# Shaping a minibinder for a glycerol-3-phosphate transporter

The starting design is a helical minibinder of 73 residues that lays its second and third helices across the target's strands and neighboring loops. The target is a betaproteobacterial sn-glycerol-3-phosphate transporter, possibly just one domain of it. All structures and binding effects here are computed, not measured.

Target: MATFAAPPVMAQAPAPARTDVPSPWEAPEPWRTDRFYFQTSVATVHFNPDPEHNNSQHLINLEWRLKESWLDGQWLVGAAFFDNSYSQNSQYVYGGLLWRPIEKAQPFYLKLTAGVVHGYTGEYQDKIPYNSTGYAPGIVPSMGYCYNRVCSELVLFGGAGMMLTIGLTLP

Starting binder: QSARERLEARFERILARLRAKDPKGAAIVAFFFSVLAEQVSRDDDDDDDEETQFAPLRIFLDLVEEVLDAEDQ

Structure prediction before any mutation:
């Protein structure tokens, strides 16, 4: 009466993924570990109103945040394409450092960049210092805050104004 | 006292609060304040424009202080 063979070999469920090695997309604080940051402008205000000032920068900014650090700050490099305060197409290519200075508020960060600005030309060539060639040094401080992968920055330009941005970090 | 001196006094109070909790963070904040202060000092000064001239420093201090106040809650 027992004519049935041994139980069939059943397919095994795949082994569960290791939980102690999270993927870059599953990082618990992605703003801390993501390498790339992309941002665009939301609003600009010039502290000293002038009818000539353009408040629509149309920023496209790509930044690569490196693993190396210096002076307790994370190295970064980036490029920005924007319409300057006089509506001229401009570019800023830069390196810099990013700090998270408040231990209990790590999503808050400070950034300082330095690089080369191009695009202040013609009758506006003298509106930024050291621009006799059309290429000028730039030093740009900013402050930022992240929630998950979404960040916002206040970018300060030369004491003349500030720009609010919104951006995304990516692995 | 001048607007600059009031901001510097406020900065020293905020820095003292941060030093008590995080000395490395305080050094970074102090450095960043000095960078902003240098940028605003290049202004052709106009006494009627103090709010505009020092706005970057005020905004920076407002943000740092709000973060510290939230931490103390």
């Amino acid at each position: 009466m027992a004519t049935f063979a041994a139980p069939p070999v059943m397919a095994q469920a795949p082994a569960p993924a290791r939980t102690d090695v999270p993927s870059p997309w599953e990082a618990p604080e992605p703003w801390r570990t993501d390498r790339f940051y992309f941002q665009t402008s939301v609003a600009t205000v010039h502290f000293n109103p002038d009818p000539e000032h353009n408040n629509s920068q149309h920023l496209i900014n790509l930044e690569w945040r490196l693993k190396e650090s210096w002076l307790d700050g994370q190295w970064l490099v980036g490029a920005a394409f924007f319409d300057n305060s006089y509506s001229q197409n401009s570019q800023y290519v830069y390196g810099g450092l990013l700090w998270r200075p408040i231990e209990k508020a790590q999503p808050f960060y400070l950034k300082l960049t330095a690089g080369v600005v191009h695009g202040y030309t013609g009758e506006y060539q003298d509106k930024i210092p050291y621009n006799s060639t059309g290429y000028a040094p730039g030093i740009v401080p900013s402050m930022g805050y992240c929630y998950n992968r979404v960040c916002s920055e206040l970018v300060l330009f030369g004491g003349a104004g500030m720009m609010l941005t919104i951006g995304l970090t990516l692995p | 006292q001048s607007a600059r001196e009031r901001l510097e006094a406020r900065f020293e109070r905020i820095l003292a609060r941060l030093r008590a909790k995080d000395p490395k963070g305080a050094a970074i904040v102090a450095f960043f304040f000095s960078v902003l202060a240098e940028q605003v000092s290049r202004d052709d000064d106009d006494d009627d424009d103090e709010e505009t001239q020092f706005a970057p420093l005020r905004i920076f201090l407002d943000l740092v202080e709000e973060v510290l106040d939230a931490e103390d809650q």

On the binder's helix 2, Ile28, Phe31, Phe32 and Leu36 cover a largely hydrophobic target patch that includes Trp99, Pro101, Leu110, Leu112 and Pro141. Helix 3 runs from the target's Phe47, across Met162, Met143 and Phe108, to Lys104. Every replacement is made in the binder and compared with the working design, the best so far.

## Round 1

Might the Asp22Ser variant be expected to bind the target more poorly?

Prediction: No; it should bind better. Asp22, in a binder loop, sits near the like-charged target Glu103. Neutral serine only grazes the target's Pro101, so the benefit probably comes from relieving repulsion. Binder Leu36 also reaches target Leu156, and binder Asp43 gains a hydrogen bond to the backbone of target Gly159. This variant becomes the working design.

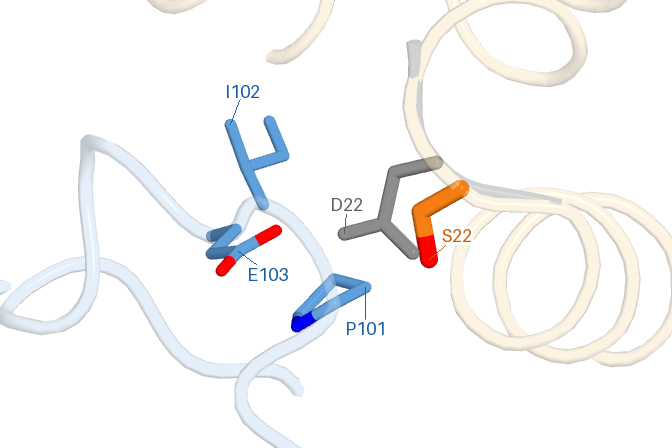
Asp22Ser near Pro101, Ile102 and Glu103, with the old side chain gray, the new one orange and target residues blue. Dashes in these pictures mark polar contacts in a single prediction; the text goes by what most predictions agree on, which may be fewer bonds.

## Round 2

Does Ile28Phe render the binder less effective?

Prediction: Yes, far less effective. Ile28 on helix 2 packs against the target's Trp99 and Pro101, but phenylalanine keeps only Trp99. Binder Phe32 and Leu36 lose contacts too, suggesting that the bulky ring disturbs the seating of the helix. Ile28 stays.

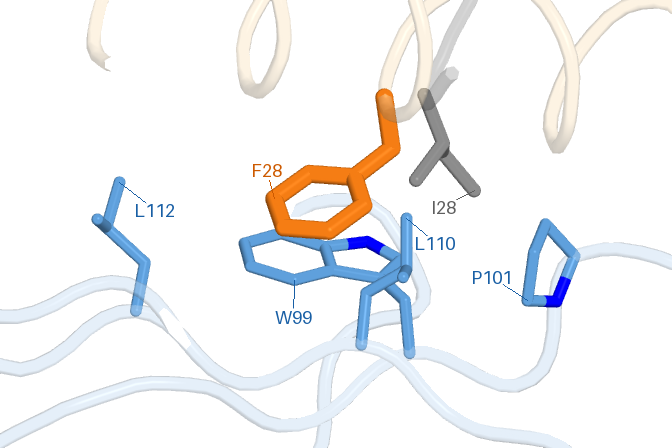
Ile28Phe beside target Trp99, Pro101 and Leu110.

## Round 3

Should Leu63Ile be adopted to improve affinity?

Prediction: Optional; binding seems unaffected. On helix 3, isoleucine preserves leucine's contact with target Met143 and adds Phe108, which binder Val64 stops touching. The hydrophobic coverage appears merely redistributed, and Leu63 stays.

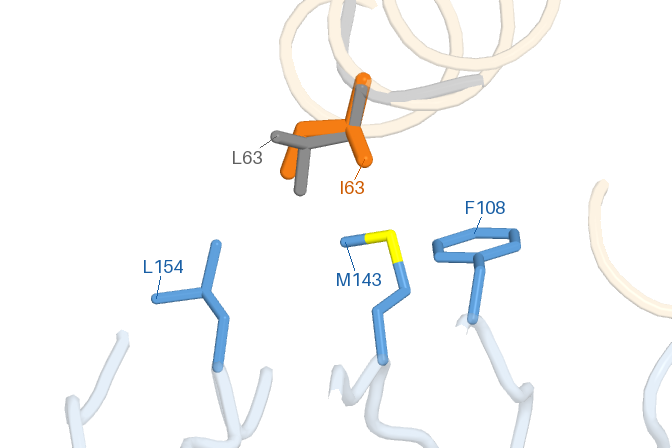
Leu63Ile among target Phe108, Met143 and Leu154.

## Round 4

Is the variant with Lys24Tyr, Val40Ile and Phe60Met a worse binder than the working design?

Prediction: No, it is roughly equivalent. On helix 2, Tyr24 trades lysine's salt bridge with target Asp72 for packing there and a hydrogen bond to the Leu71 backbone, while position 40 remains peripheral. On helix 3, flexible Met60 keeps target Met143 and exchanges Leu110 for Leu154 and Met162. Gains and losses may cancel; none is kept.

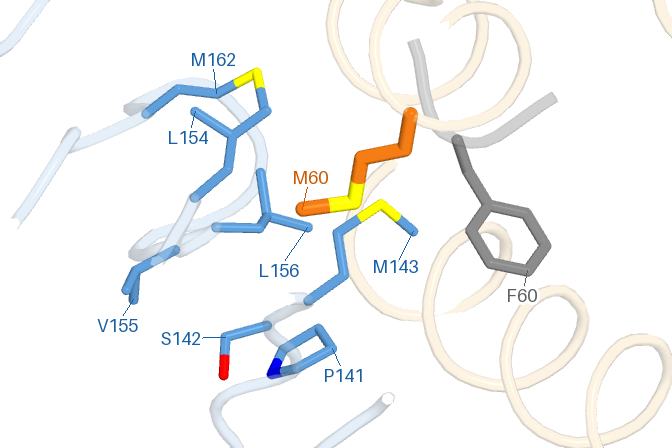
Phe60Met near target Met143, Leu154 and Met162.

## Round 5

If Ser22Tyr were the only difference from the working design, would binding remain the same?

Prediction: Yes, about the same. Tyrosine reaches from the loop to pack against target Ile102 and Glu103, with no evident benefit. This fits the idea that shedding the negative charge matters more here than adding contact. Ser22 stays.

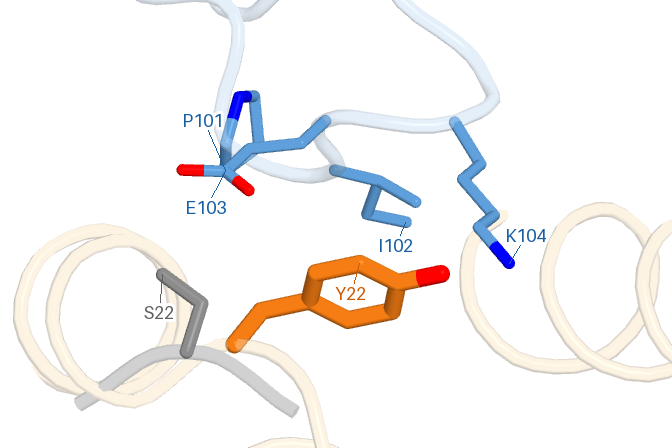
Ser22Tyr beside target Pro101, Ile102 and Glu103.

## Round 6

Might the Pro56Tyr variant be expected to bind more poorly?

Prediction: No; binding should be similar. Pro56 on helix 3 rests on target Phe47. Tyrosine instead lies against Met143, Leu154, Val155, Leu156 and Met162, hydrogen-bonding to the backbones of Met143 and Leu154. Binder Ala55 and Ile59 also leave Phe47, perhaps offsetting those gains. Pro56 stays.

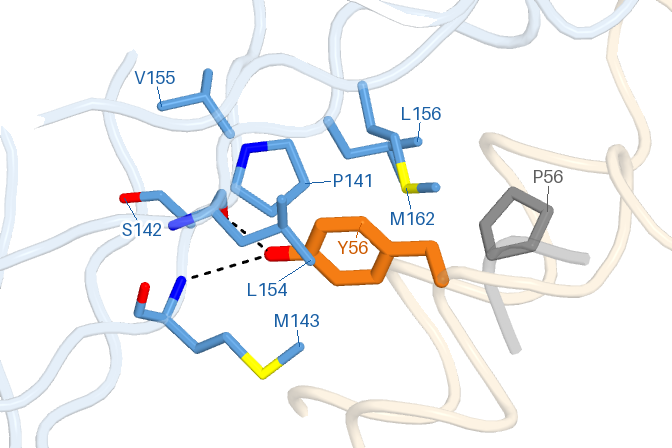
Pro56Tyr among target Met143, Leu154, Leu156 and Met162.

## Round 7

Do Leu63Tyr, Leu68Ser and Glu71Asp together render the binder less effective?

Prediction: Yes, less effective. All lie on helix 3. Tyr63 extends from target Met143 to Phe108 and Tyr145, and Asp71 adds Ile102 to its Lys104 contact, but small, polar Ser68 largely gives up leucine's packing on Ile102. Lost hydrophobic cover or a poorly suited tyrosine could be responsible. The set is discarded.

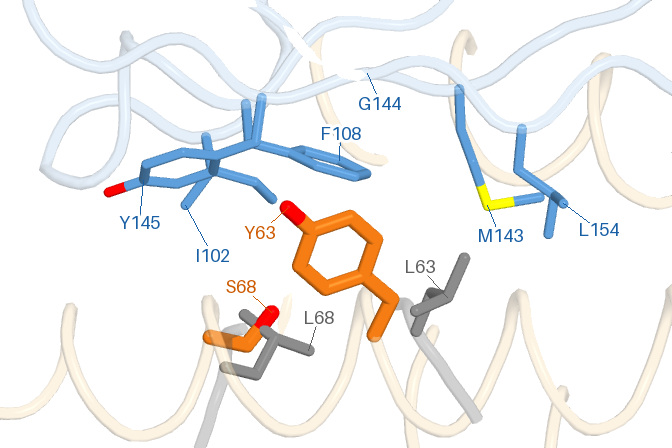
Leu63Tyr and Leu68Ser near target Ile102, Phe108, Met143 and Tyr145.

## Round 8

Should Leu36Lys, Asp47Glu and Leu63Trp be adopted together?

Prediction: No; they seem to undermine binding severely, and the model finds no reliable placement for the binder. In the working design, Leu36 covers target Pro141 and Leu156, Leu63 meets Met143, and loop residue Asp47 has no lasting contact. Burying a charge at 36 or crowding 63 could each be costly, but neither is tested alone.

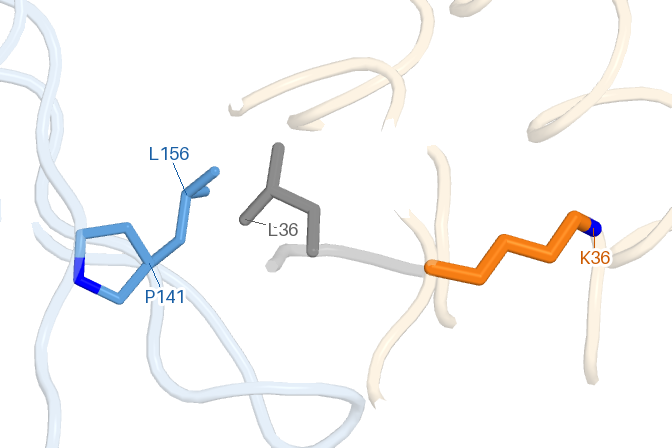
Leu36Lys, laid onto the earlier design's pose, beside target Pro141 and Leu156.

## Round 9

Is the Ile59Val variant a worse binder than the working design?

Prediction: No, it is comparable. The shorter side chain on helix 3 keeps target Met162 but lets go of Phe47, suggesting that this particular contact is dispensable. Ile59 stays.

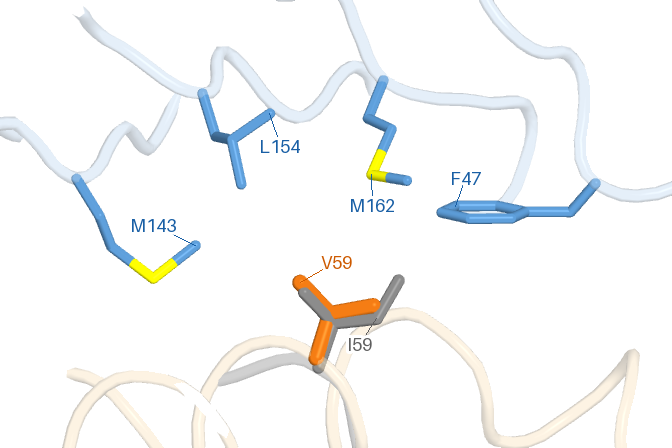
Ile59Val between target Phe47 and Met162.

## Round 10

With Ala55Val as the only change, would binding remain the same?

Prediction: Yes, essentially the same. Valine packs on target Phe47 as alanine does, while its helix 3 neighbors Thr52 and Ile59 lose that ring. The added bulk seems to substitute for their contacts. Ala55 stays.

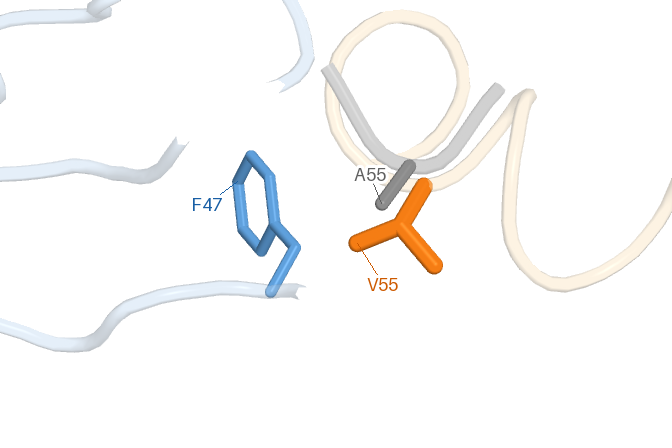
Ala55Val next to target Phe47.

## Round 11

Might the Ile28Val variant be expected to bind more poorly?

Prediction: No; binding should be similar. Like phenylalanine, valine keeps target Trp99 and loses Pro101. That loss therefore seems an unlikely cause of the setback in round 2, and excess bulk a better explanation. Ile28 stays.

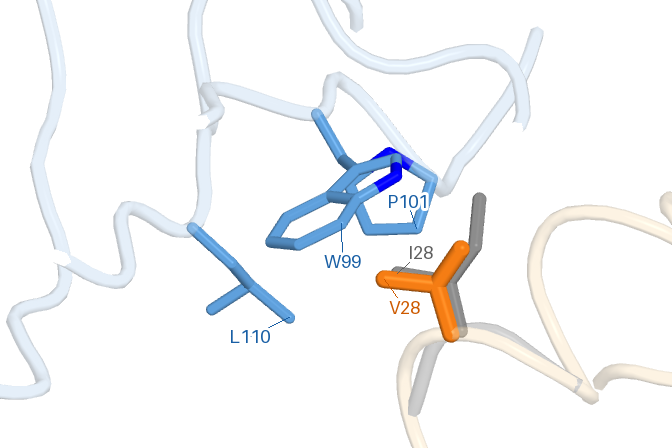
Ile28Val beside target Trp99 and Pro101.

## Round 12

Does Leu18Ile render the binder less effective?

Prediction: No; about equally effective. Leu18 on helix 1 only skims target Pro101 and Ile102, and isoleucine skims Pro101 alone. A conservative swap at the rim probably has little to alter. Leu18 stays.

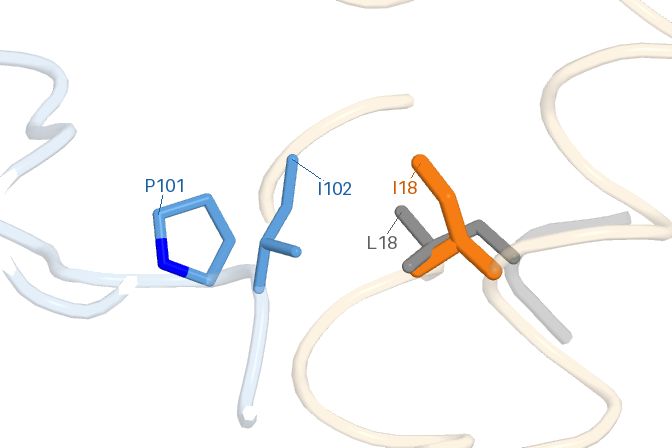
Leu18Ile near target Pro101 and Ile102.

## Round 13

Should Phe32Met, Thr52Glu and Leu63Ile be adopted together?

Prediction: Optional; binding seems little changed. Met32 on helix 2 retains target Leu110, Leu112 and Pro141, exchanging Lys111 and Ser142 for Trp99. Glu52 loosens threonine's contact with target Phe47, and Ile63 again adds Phe108. An aromatic ring appears unnecessary at 32, but the set is not kept.

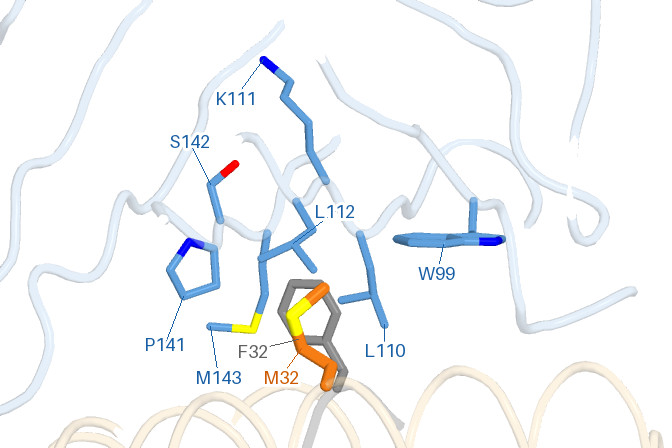
Phe32Met among target Trp99, Leu110, Leu112 and Pro141.

## Round 14

Is the variant with Leu18Arg, Pro56Ile and Val67Leu a worse binder than the working design?

Prediction: Yes, it is worse. Arg18 turns a glancing contact into a salt bridge with target Glu103 and a hydrogen bond to the Pro101 backbone. Leu67 adds target Ala105 to Ile102 and Phe108. Ile56 moves onto target Met143, Leu154 and Met162, and binder positions 55, 56 and 59 all leave Phe47. A similar departure is tolerated in round 6, so the contacts offer no clear explanation. The set is discarded.

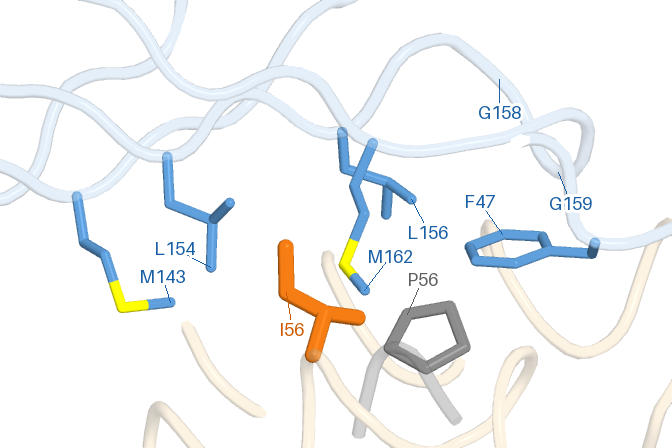
Pro56Ile near target Phe47, Met143, Leu154 and Met162.

## Round 15

With Phe31Tyr, Phe60Asn and Leu63Ala combined, would binding remain the same?

Prediction: No, it would fall sharply, and no dependable bound arrangement emerges. In the working design, Phe31 covers target Trp99 and Leu112, Phe60 covers Leu110 and Met143, and Leu63 also meets Met143. Making these positions more polar or smaller plausibly strips the hydrophobic center, though the blame cannot be apportioned. None is kept.

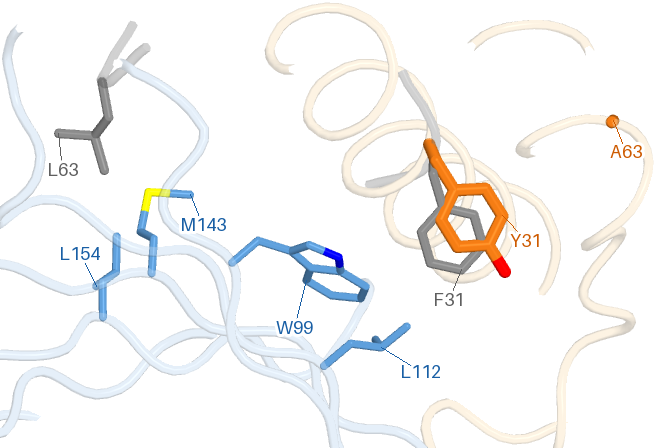
Phe31Tyr and Leu63Ala with target Trp99, Leu112, Met143 and Leu154.

## Round 16

Might the variant with Lys24Arg, Asp48Glu and Thr52Ser be expected to bind more poorly?

Prediction: No; binding should be similar. Arg24 still touches target Asp72 but shifts its salt bridge to Glu103. In the binder loop, Glu48 loses aspartate's hydrogen bond to target Asn48, while Ser52 only brushes Phe47 and Asn48. These edge contacts seem adaptable. The working design is unchanged.

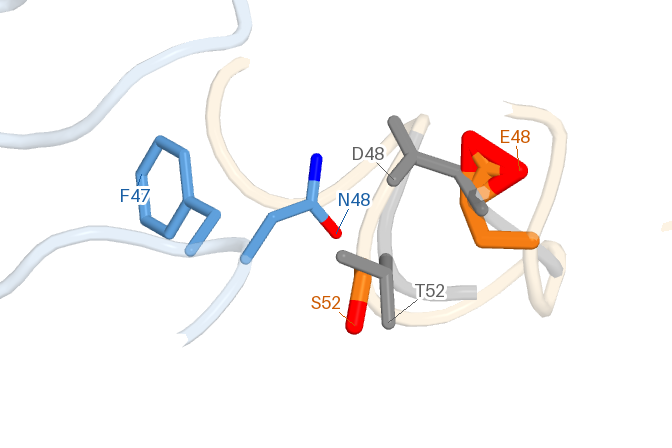
Thr52Ser and Asp48Glu near target Phe47 and Asn48.

## Round 17

Do Ser22Phe, Val40Tyr and Ile59Phe together render the binder less effective?

Prediction: Yes, less effective. Phe22 reaches target Ile102, Glu103 and Lys104. Tyr40, replacing a valine that scarcely meets the target, packs on Phe47, Gly158 and Gly159 and hydrogen-bonds to the Gly158 backbone. Phe59 keeps target Met162 and swaps Phe47 for Leu154. However, binder Lys24 loses its salt bridge, and Gln39 and Asp43 lose their contacts with the target's glycine loop. The added rings may collectively displace the binder, and they are discarded.

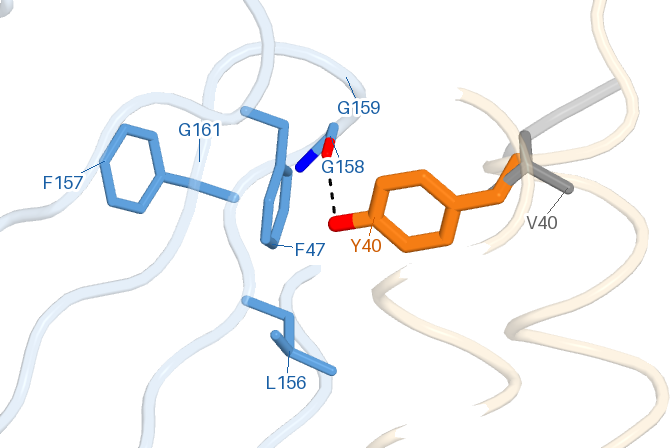
Val40Tyr beside target Phe47, Gly158 and Gly159.

## Round 18

Should Phe32Leu, Val67Thr and Glu71Ala be adopted together?

Prediction: Yes; they seem to boost binding. Leu32 keeps target Leu110 and gains Trp99, giving up Lys111, Leu112, Pro141 and Ser142. On helix 3, Thr67 retains target Ile102 and Phe108, and Ala71 still touches Lys104. Binder Ile28 loses Pro101, while Leu36 and Gln39 lose Pro141. The thinner contacts do not explain the gain, and no replacement can be credited alone. This becomes the working design.

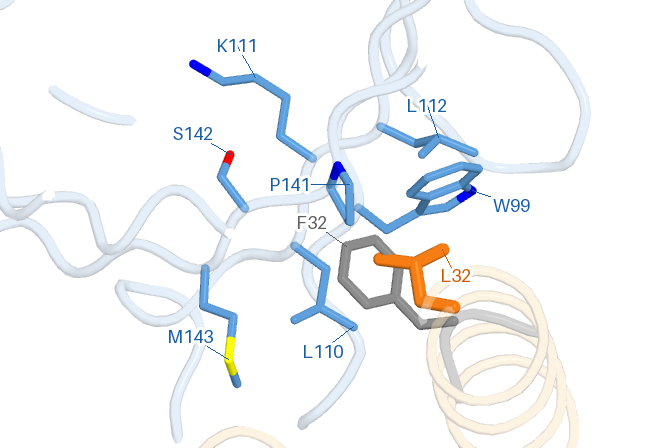
Phe32Leu among target Trp99, Leu110, Leu112 and Pro141.

## What the target wants

The best design overall carries Asp22Ser, Phe32Leu, Val67Thr and Glu71Ala. It is predicted to bind better than the start, through a confidently modelled interface.

Final binder: QSARERLEARFERILARLRAKSPKGAAIVAFLFSVLAEQVSRDDDDDDDEETQFAPLRIFLDLVEETLDAADQ

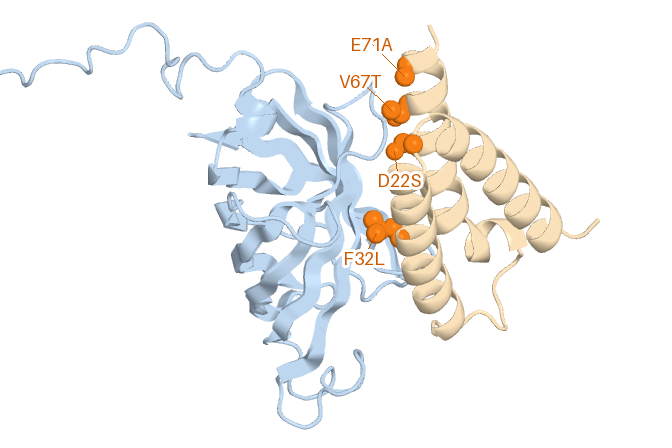
The final complex, with the target pale blue, the binder pale orange and side chains differing from the start as orange spheres.

The predictions favor a hydrophobic face spread over two binder helices. On helix 2, that means compact isoleucine or valine at 28 and leucine at 32 against target Trp99, phenylalanine at 31 against Leu112, and leucine at 36 against Leu156. On helix 3, it means phenylalanine or perhaps methionine at 60 and leucine or isoleucine at 63 over Met143, isoleucine or valine at 59 against Met162, and leucine at 68 against Ile102.

Around this center, they favor an uncharged residue at 22, near target Glu103. The best design also pairs Lys24 with target Asp72 and bonds Gln39 and Asp43 to the target backbone, although the Lys24 and Asp43 interactions can be lost without an evident penalty.

The clearest things to avoid are aspartate at 22 and phenylalanine at 28. Combinations that put charge, polarity or a large size change into the hydrophobic center also fare badly. Extra contacts alone do not improve predicted binding; the fit of the whole face appears to matter more.